The target is a phosphatidylglycerol/phosphatidylinositol transfer protein from Mucoromycotina fungi, or possibly one domain of it. The site combines largely nonpolar strand residues, a proline-rich loop that also carries charges, and the target's N-terminal segment.

Target sequence: MRLWVVLALVAYASALPVQDFFGGTIQSESITICGTEDDLLSIEHINLYPDPPVKGETLSVDFKGYLKETVEEGAYVDVLVKYGVVKILQKRFDLCEQAGQVNKSCPVEKGDFTIDKDVDLPKEIPPGRYTVNARVMTKDNEQITCINGLVNFPR

The starting design is a helical minibinder of 74 residues: SNDELMAEAEELMRRVEKKLGKDGSNPKVFMAHLMGILARKLFADWKASGDKKGEEELEEILRSYIRFLRRLLQ

This is the structural model for those sequences.
């Protein structure tokens, strides 16, 4: 048996990440999931078009998941944005006040959950490494999801 | 100078807020606030340190911020 046959099988298997079925290892250069399988939102995929994002272009976000419990008023999002090591935003947002931005309203019913959203990125974004952490919580401080973004804008 | 660029950026941001409001639910205003926070933090660090190495990075960031604000005012 040639070593190349074994390497080909390993490469083929690695193209099928098994963690997609356990609440969301995401094959993206820009997005990772920092939550656990106890999260109330089970993420199936997060796709970015383009990936990585390009300043001055429209970024399309395609999200699919499953919400294990209905989300009611009082839910919130803790957001941290950094440029390198510099914190440029650290703020708590009311989730239900923001839900309209993605064509949702509270209560967000248990079940299949999808978001399709286009965001226009300004061409004037300074070059550098940007990180985003978003932690989504119920009014009773149960975690809904946790997502990290990492984008390096060149030039 | 970076002092002059920062002063210009602050004046332009006041004009943007007058034109578009201060409400961060407007994505253009939200982005302007983020760029402004970055600029002010890097300006304060540069001012305190006197580090010439950071001066060029700060200038580039301030000019990008000014360009964005001017585009919002068009």
């Amino acid at each position: 048996m040639r070593l190349w046959v074994v390497l080909a099988l390993v490469a083929y298997a690695s193209a099928l990440p098994v963690q997609d079925f356990f609440g969301g290892t995401i094959q993206s250069e820009s997005i990772t999931i920092c939550g656990t399988e106890d999260d109330l939102l089970s993420i199936e995929h997060i796709n970015l078009y383009p990936d990585p994002p390009v300043k001055g272009e429209t970024l399309s976000v395609d999200f699919k998941g499953y919400l294990k419990e209905t989300v009611e008023e009082g839910a919130y999002v803790d957001v941290l944005v950094k440029y390198g090591v510099v914190k440029i935003l650290q703020k708590r947002f009311d989730l239900c006040e923001q839900a309209g931005q993605v064509n949702k309203s509270c209560p967000v019913e248990k079940g299949d959950f999808t978001i399709d959203k286009d965001v226009d990125l300004p061409k004037e974004i300074p070059p550098g490494r940007y990180t985003v952490n978003a932690r989504v919580m119920t009014k009773d401080n149960e975690q809904i999801t946790c997502i990290n973004g990492l984008v390096n804008f060149p030039r | 100078s970076n002092d002059e660029l920062m002063a210009e950026a602050e004046e332009l941001m006041r004009r943007v807020e007058k034109k578009l409001g201060k409400d961060g639910s407007n994505p253009k205003v939200f982005m302007a606030h983020l760029m402004g926070i970055l600029a002010r933090k890097l300006f304060a660090d540069w001012k305190a340190s006197g580090d010439k190495k950071g001066e060029e990075e700060l200038e580039e960031i301030l000019r990008s911020y000014i360009r964005f604000l001017r585009r919002l005012l068009q």

All structures and binding effects described here are computed, and however reasonable they look, none has been measured. Each variant makes substitutions in the template, meaning the best binder design so far.

## Variant 1: Positive charges on helix 2

What happens when p.Met35Arg + p.Leu38Lys makes two nonpolar side chains basic? The variant ranks far worse. In the template, Met35 rests against target Glu124 and Pro126, and Leu38 against target Tyr83 and Ile88. The variant cannot be placed reliably, probably because burying charge on this mostly nonpolar surface is costly.

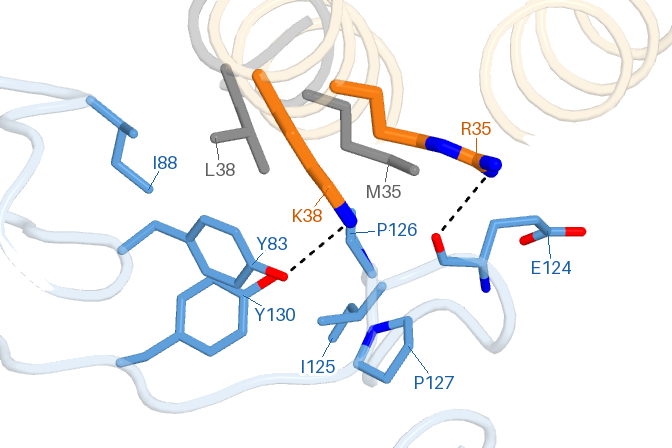
The p.Met35Arg + p.Leu38Lys substitutions, with old side chains in gray, new ones in orange, and target residues including Tyr83, Ile88 and Pro126 in blue. Here and below, any dashes link polar atoms that lie close in one sampled model; only those that persist from model to model count as bonds in the text.

## Variant 2: The middle of helix 3

Does helix 3 accept the longer side chains of p.Ile61Met + p.Ser64Glu? By the model, binding becomes far less likely. Ile61 sits against target Tyr83 and Pro126, while Ser64 only grazes target Glu124. No dependable pose emerges for the variant. Flexible methionine may fit less snugly, or the new glutamate may repel the target's.

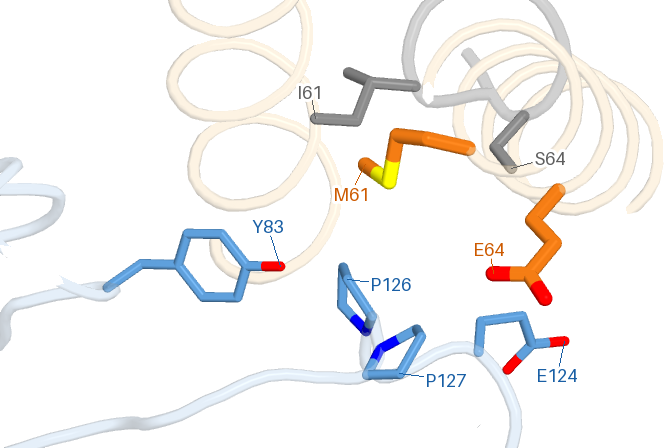
The p.Ile61Met + p.Ser64Glu substitutions with target Tyr83, Glu124 and Pro126.

## Variant 3: An isomer and an acid

How does p.Leu34Ile + p.Met35Glu fare on helix 2? It ranks far worse than the template, where Leu34 meets target Leu89 and Met35 lies on the proline-rich loop. The variant's position is uncertain. Both charges tried at 35 accompany large losses, suggesting a nonpolar preference, although neither is tested alone.

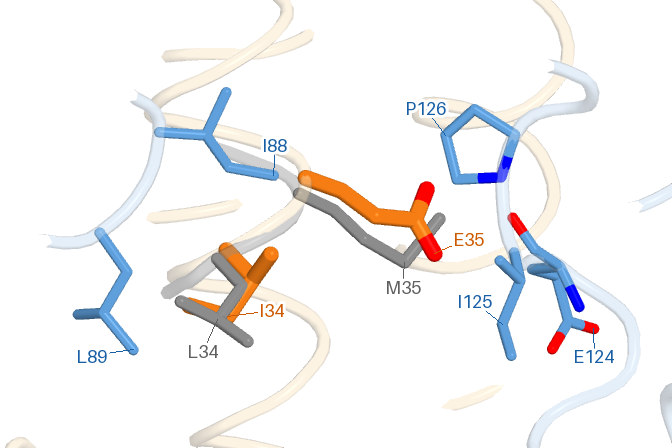
The p.Leu34Ile + p.Met35Glu substitutions with target Leu89, Glu124 and Pro126.

## Variant 4: Two arginines on helix 3

Can the binder shed two charges through p.Arg67Tyr + p.Arg71Val? The model finds this variant far less likely to bind. Arg67 only brushes target Glu124, whereas Arg71 forms a salt bridge with it, despite lying against the like-charged target Lys123. Losing that bridge is one possible cause, but without a trustworthy pose the contacts cannot settle it.

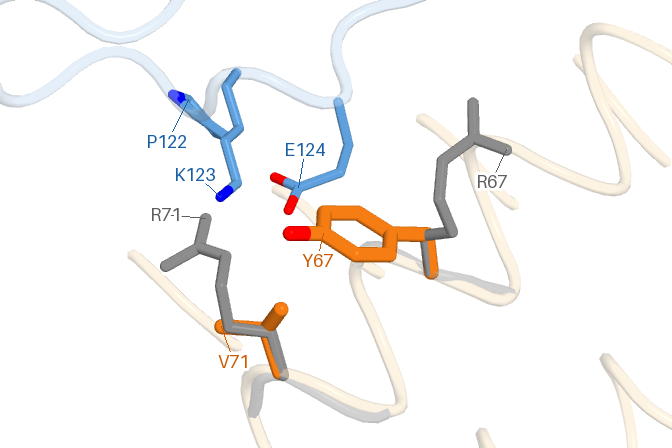
The p.Arg67Tyr + p.Arg71Val variant laid onto the earlier design's pose, with target Pro122, Lys123 and Glu124.

## Variant 5: Methionine at 45

What does p.Asp45Met do on helix 2? It ranks far better and becomes the template. Aspartate has no lasting contact with the target, while methionine just reaches target Val86. One turn away, binder Lys41 gains a hydrogen bond to the backbone of target Lys87. So light a touch hardly explains so large a gain; removing the acid may also free Lys41 to face the target.

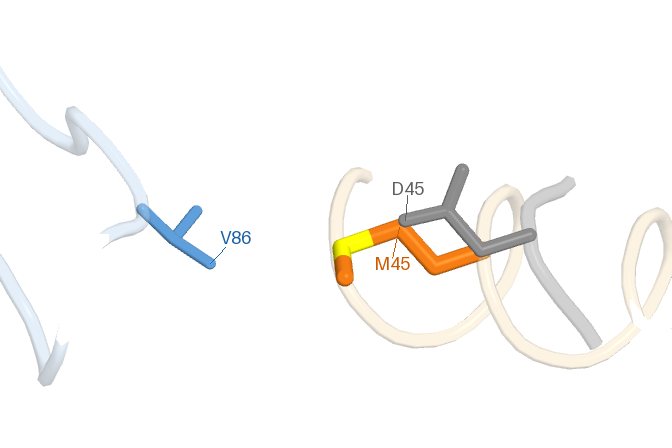
The p.Asp45Met substitution with target Val86.

## Variant 6: A basic residue from each of two helices

How does the new template respond to p.Lys41Ala + p.Arg71Tyr? Its predicted chance of binding falls sharply. Alanine loses the lysine's bond to the target Lys87 backbone and scarcely reaches target Val86. Tyr71 gives up the salt bridge to target Glu124 and finds no steady partner. Two polar links vanish together, so neither can take all the blame.

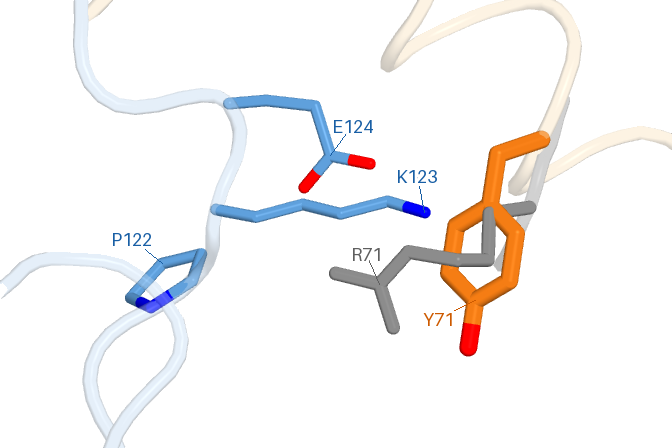
The p.Arg71Tyr substitution with target Pro122, Lys123 and Glu124.

## Variant 7: Leucine at 30

Can leucine stand in for an aromatic ring on helix 2, as in p.Phe30Leu? This variant ranks worse. Phe30 lies against target Arg2, Val5 and Val6, and the smaller leucine holds none of these contacts, presumably for lack of reach. Binder Lys41 now leans on target Lys87 but loses its backbone hydrogen bond.

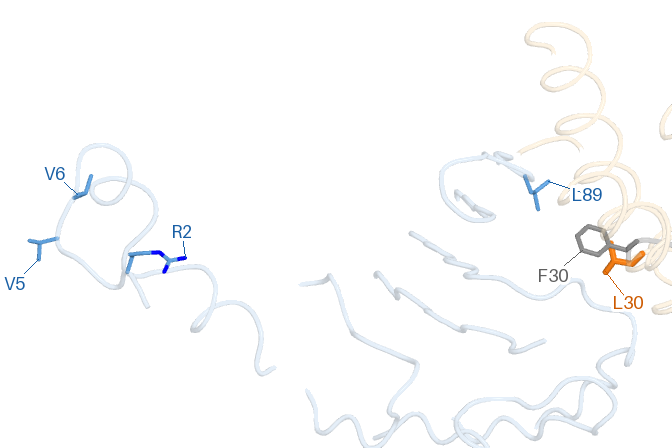
The p.Phe30Leu substitution with target Arg2, Val5, Val6 and Leu89.

## Variant 8: Threonine at 30

Would the small, polar side chain of p.Phe30Thr behave differently? It too is less likely to bind, by the model. Threonine meets target Met1 and Val5 but lets go of target Arg2 and Val6, and binder Lys41 again trades its hydrogen bond for simple contact. Touching the N-terminal segment is apparently insufficient, and the broad ring may be what counts.

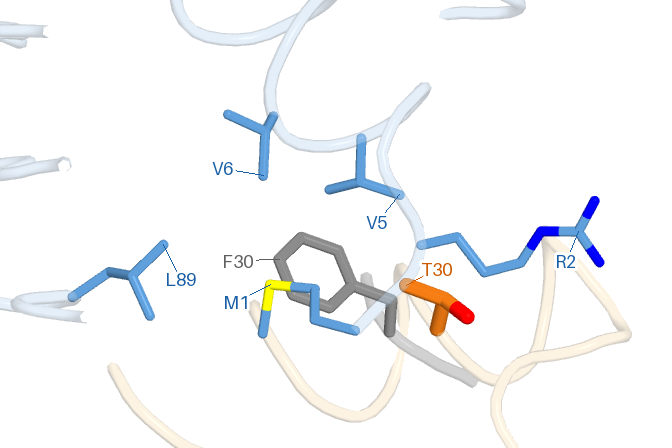
The p.Phe30Thr substitution with target Met1, Arg2, Val5 and Val6.

## Variant 9: A loop proline and a hydroxyl

What follows from p.Gly24Pro + p.Phe68Tyr? The pair ranks better and is carried forward. In the loop before helix 2, Pro24 settles against target Arg2, which glycine only skims. On helix 3, Tyr68 keeps phenylalanine's contacts with target Pro122 and Glu124. Proline may add surface and stiffen the loop, though its contribution is not isolated.

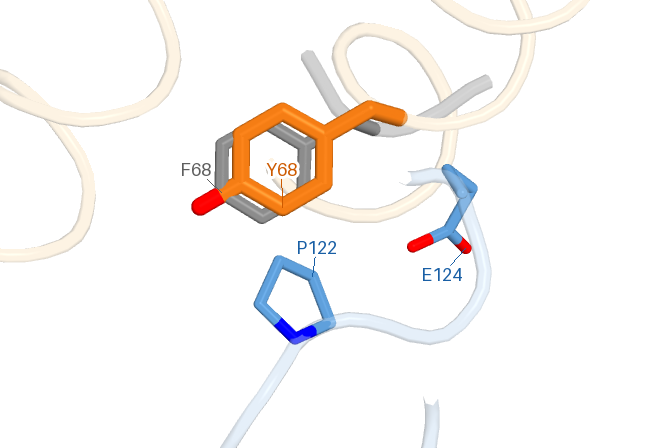
The p.Phe68Tyr substitution with target Pro122 and Glu124.

## Variant 10: Branched side chains on helix 2

Is p.Phe30Ile + p.Met45Leu, which keeps both positions nonpolar, an even exchange? No, it ranks worse. Ile30 still meets target Val5, but Leu45 only grazes target Val86, against which the template's Met45 now rests. Binder Met35 and Glu57 lose packing against target Pro126 and Tyr83 respectively, and the Lys41 hydrogen bond disappears. Shape and reach seem to matter beyond hydrophobicity.

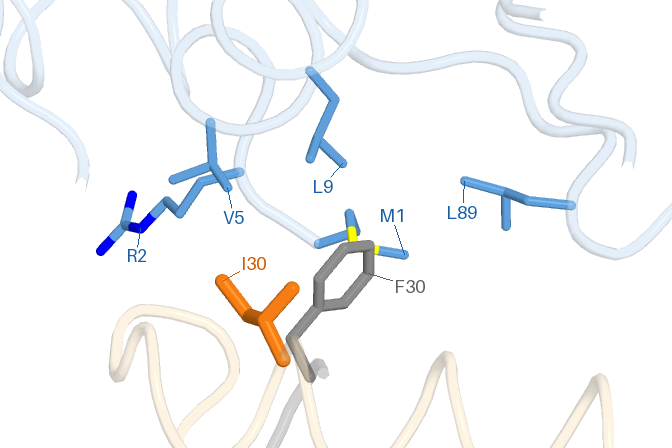
The p.Phe30Ile substitution with target Val5, Leu9 and Leu89.

## Variant 11: Charge reversal at 67

Does reversing a charge on helix 3 with p.Arg67Glu matter? The ranking hardly moves, and the template stays. Glu67 lies against target Glu124, which arginine only brushes, so added contact may offset repulsion. Binder Leu34 shifts from target Leu89 to Ile88, while binder Leu42 and Met45 lose their packing on the strands without evident net cost.

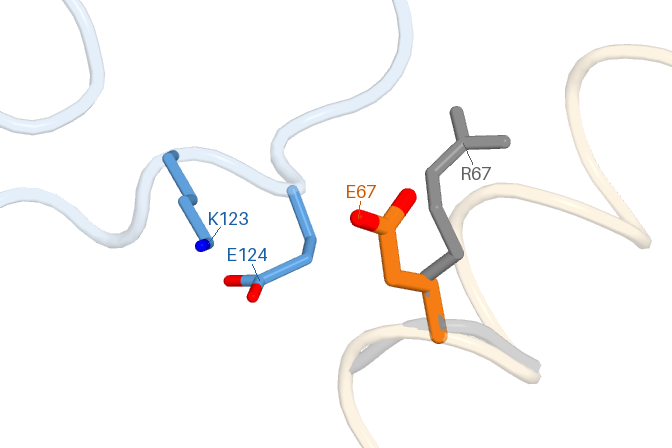
The p.Arg67Glu substitution with target Lys123 and Glu124.

## Variant 12: Opposite charges on helix 2

What if p.Ile37Glu + p.Leu42Lys replaces two nonpolar residues with charged ones? The model rates it more likely to bind, and it becomes the template. Glu37 keeps isoleucine's contact with target Ile88, while Lys42 only skims target Tyr83 and Val86, giving up leucine's packing on that tyrosine.

Elsewhere, binder Phe30 gains target Leu89, binder Leu38 gains target Pro126, and binder Leu34 moves from target Leu89 to Ile88. Positions 37 and 42 plausibly lie at the rim, where charges can stay in water while the nonpolar center settles.

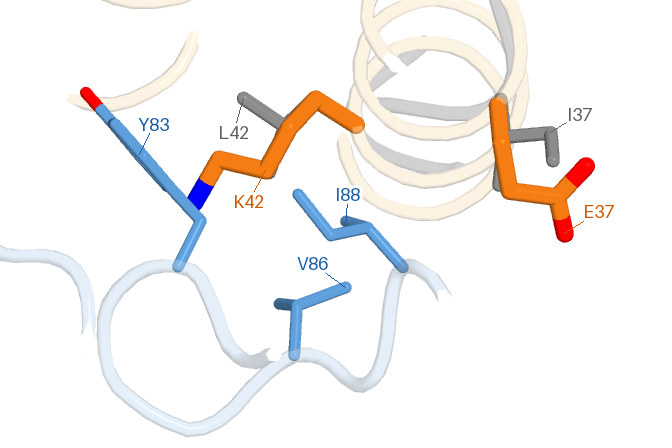
The p.Ile37Glu + p.Leu42Lys substitutions with target Tyr83, Val86 and Ile88.

## Variant 13: Tyrosine and methionine on helix 2

Does the extra length of p.Phe30Tyr + p.Leu38Met help? The result ranks worse. Met38 keeps leucine's contacts with target Tyr83, Ile88 and Pro126 and adds target Tyr130. Tyr30 retains target Val5 but exchanges target Leu89 for Arg2 and Val6, while binder Leu34 slips back to target Leu89. Touching more residues need not mean fitting better, and either substitution could be responsible.

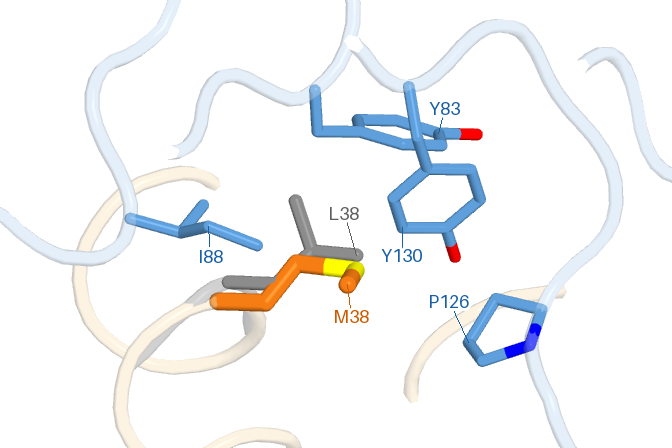
The p.Leu38Met substitution with target Tyr83, Ile88, Pro126 and Tyr130.

## Variant 14: The loop and position 68

What comes of p.Ser25Asn + p.Tyr68Phe, which alters the loop and restores an original ring? Predicted binding is about as likely as before, so the template is kept. Ser25 rests on target Arg2, whereas asparagine lightly touches target Met1, Arg2 and Gln98. Either ring at 68 covers target Pro122 and Glu124, suggesting that the hydroxyl matters little, unless the two substitutions cancel.

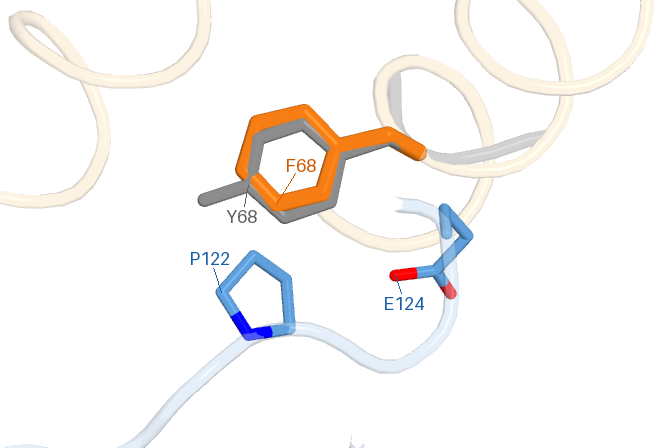
The p.Tyr68Phe substitution with target Pro122 and Glu124.

## Variant 15: A ring at 61

Is there room on helix 3 for p.Ile61Tyr? Apparently not, as it ranks far worse. Isoleucine spans target Tyr83 and Pro126, but tyrosine keeps only the proline. Binder Glu57 loses its hydrogen bond to target Tyr83, as does binder Lys41 to the target Lys87 backbone. Although binder Phe30 picks up target Leu3 and Trp4, the bulky new ring probably pushes the helices out of position.

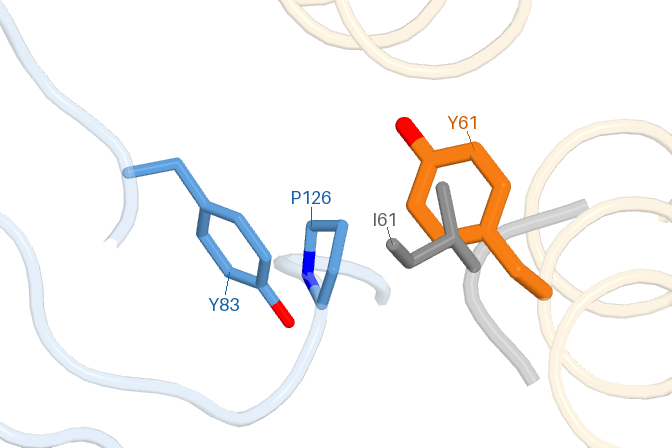
The p.Ile61Tyr substitution with target Tyr83 and Pro126.

## Variant 16: Two aspartates

How does the added negative charge of p.Ser25Asp + p.Lys41Asp play out? By the model, this design is less likely to bind. Asp25 might be expected to attract target Arg2, yet it loses serine's contact there. Asp41 still meets target Val86 but lacks the bond to the target Lys87 backbone, consistent with a carboxylate being unable to donate a hydrogen bond. Closer packing of binder Lys42 against target Tyr83 and Val86 does not make up the difference.

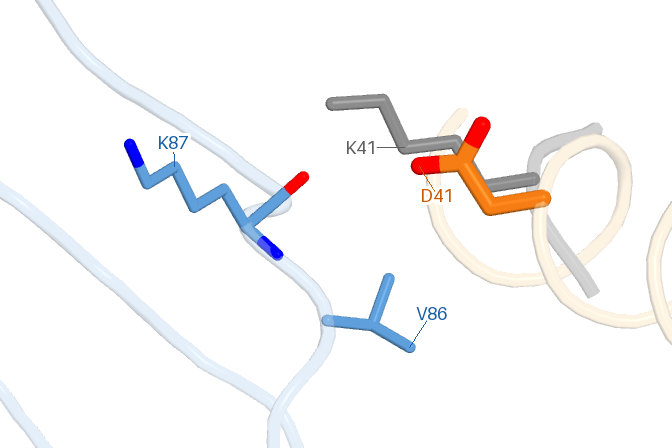
The p.Lys41Asp substitution with target Val86 and Lys87.

## Variant 17: Positions 30 and 71

Where does p.Phe30Ile + p.Arg71Met land? It ranks worse than the template. Ile30 keeps target Val5 and adds target Met1 and Arg2, but leaves target Leu89 to binder Leu34. Uncharged Met71 cannot form the salt bridge and only grazes target Glu124. From this pair alone, either loss could explain the drop.

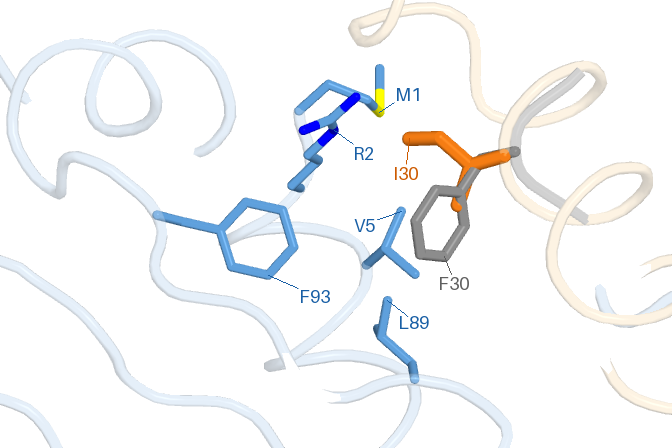
The p.Phe30Ile substitution with target Met1, Arg2, Val5 and Leu89.

## Variant 18: Methionine at 71

What does p.Arg71Met do by itself? It ranks about level with the template, which is retained. The salt bridge to target Glu124 again dwindles to a light touch, perhaps balanced by relief of repulsion from target Lys123. This points to Ile30 as the liability in the previous variant, and suggests that the lost bridge alone does not explain the large drops in variants 4 and 6.

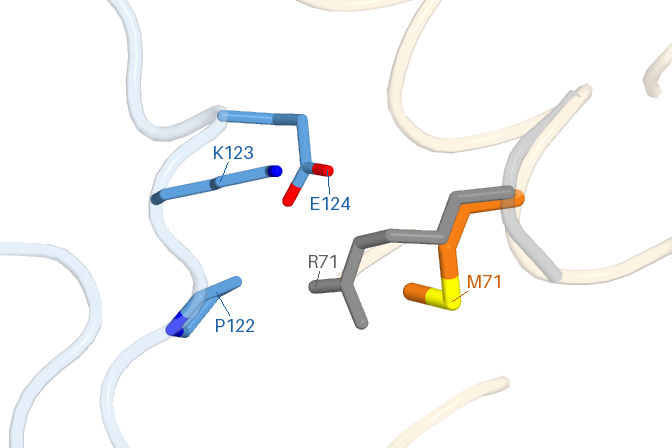
The p.Arg71Met substitution with target Pro122, Lys123 and Glu124.

## The resulting design and what the target wants

The best design is variant 12, which carries p.Gly24Pro + p.Ile37Glu + p.Leu42Lys + p.Asp45Met + p.Phe68Tyr relative to the start. It ranks far better than the starting design, and its interface is predicted with confidence.

Its sequence: SNDELMAEAEELMRRVEKKLGKDPSNPKVFMAHLMGELARKKFAMWKASGDKKGEEELEEILRSYIRYLRRLLQ

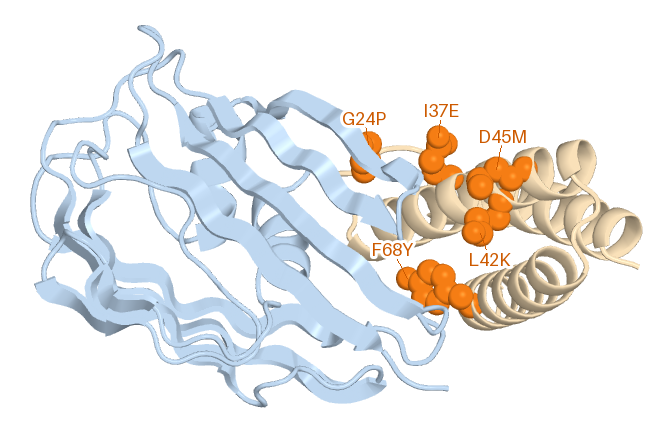
The whole final complex, with the target in pale blue, the binder in pale orange, and side chains that differ from the start as orange spheres.

The predictions favor a center of medium-sized nonpolar side chains. Binder Met31, Leu34, Met35, Leu38 and Ile61 together cover target Tyr83, Ile88 and the proline-rich loop. Around them, the model prefers phenylalanine at 30, against target Val5 and Leu89, and methionine at 45, against target Val86. Either phenylalanine or tyrosine appears to serve at 68.

The favored design also keeps hydrogen bonds from binder Lys41 to the target Lys87 backbone and from binder Glu57 to target Tyr83. Binder Glu60 pairs with target Arg155, though no variant tests this, while the salt bridge from binder Arg71 appears dispensable. Proline at 24 and the charges at 37 and 42 are favored as parts of paired substitutions.

The predictions argue against tyrosine at 61, smaller side chains at 30 and aspartate at 45. With less certainty, since the evidence comes from pairs, they also discourage charges at 35 and 38 and the removal of lysine at 41.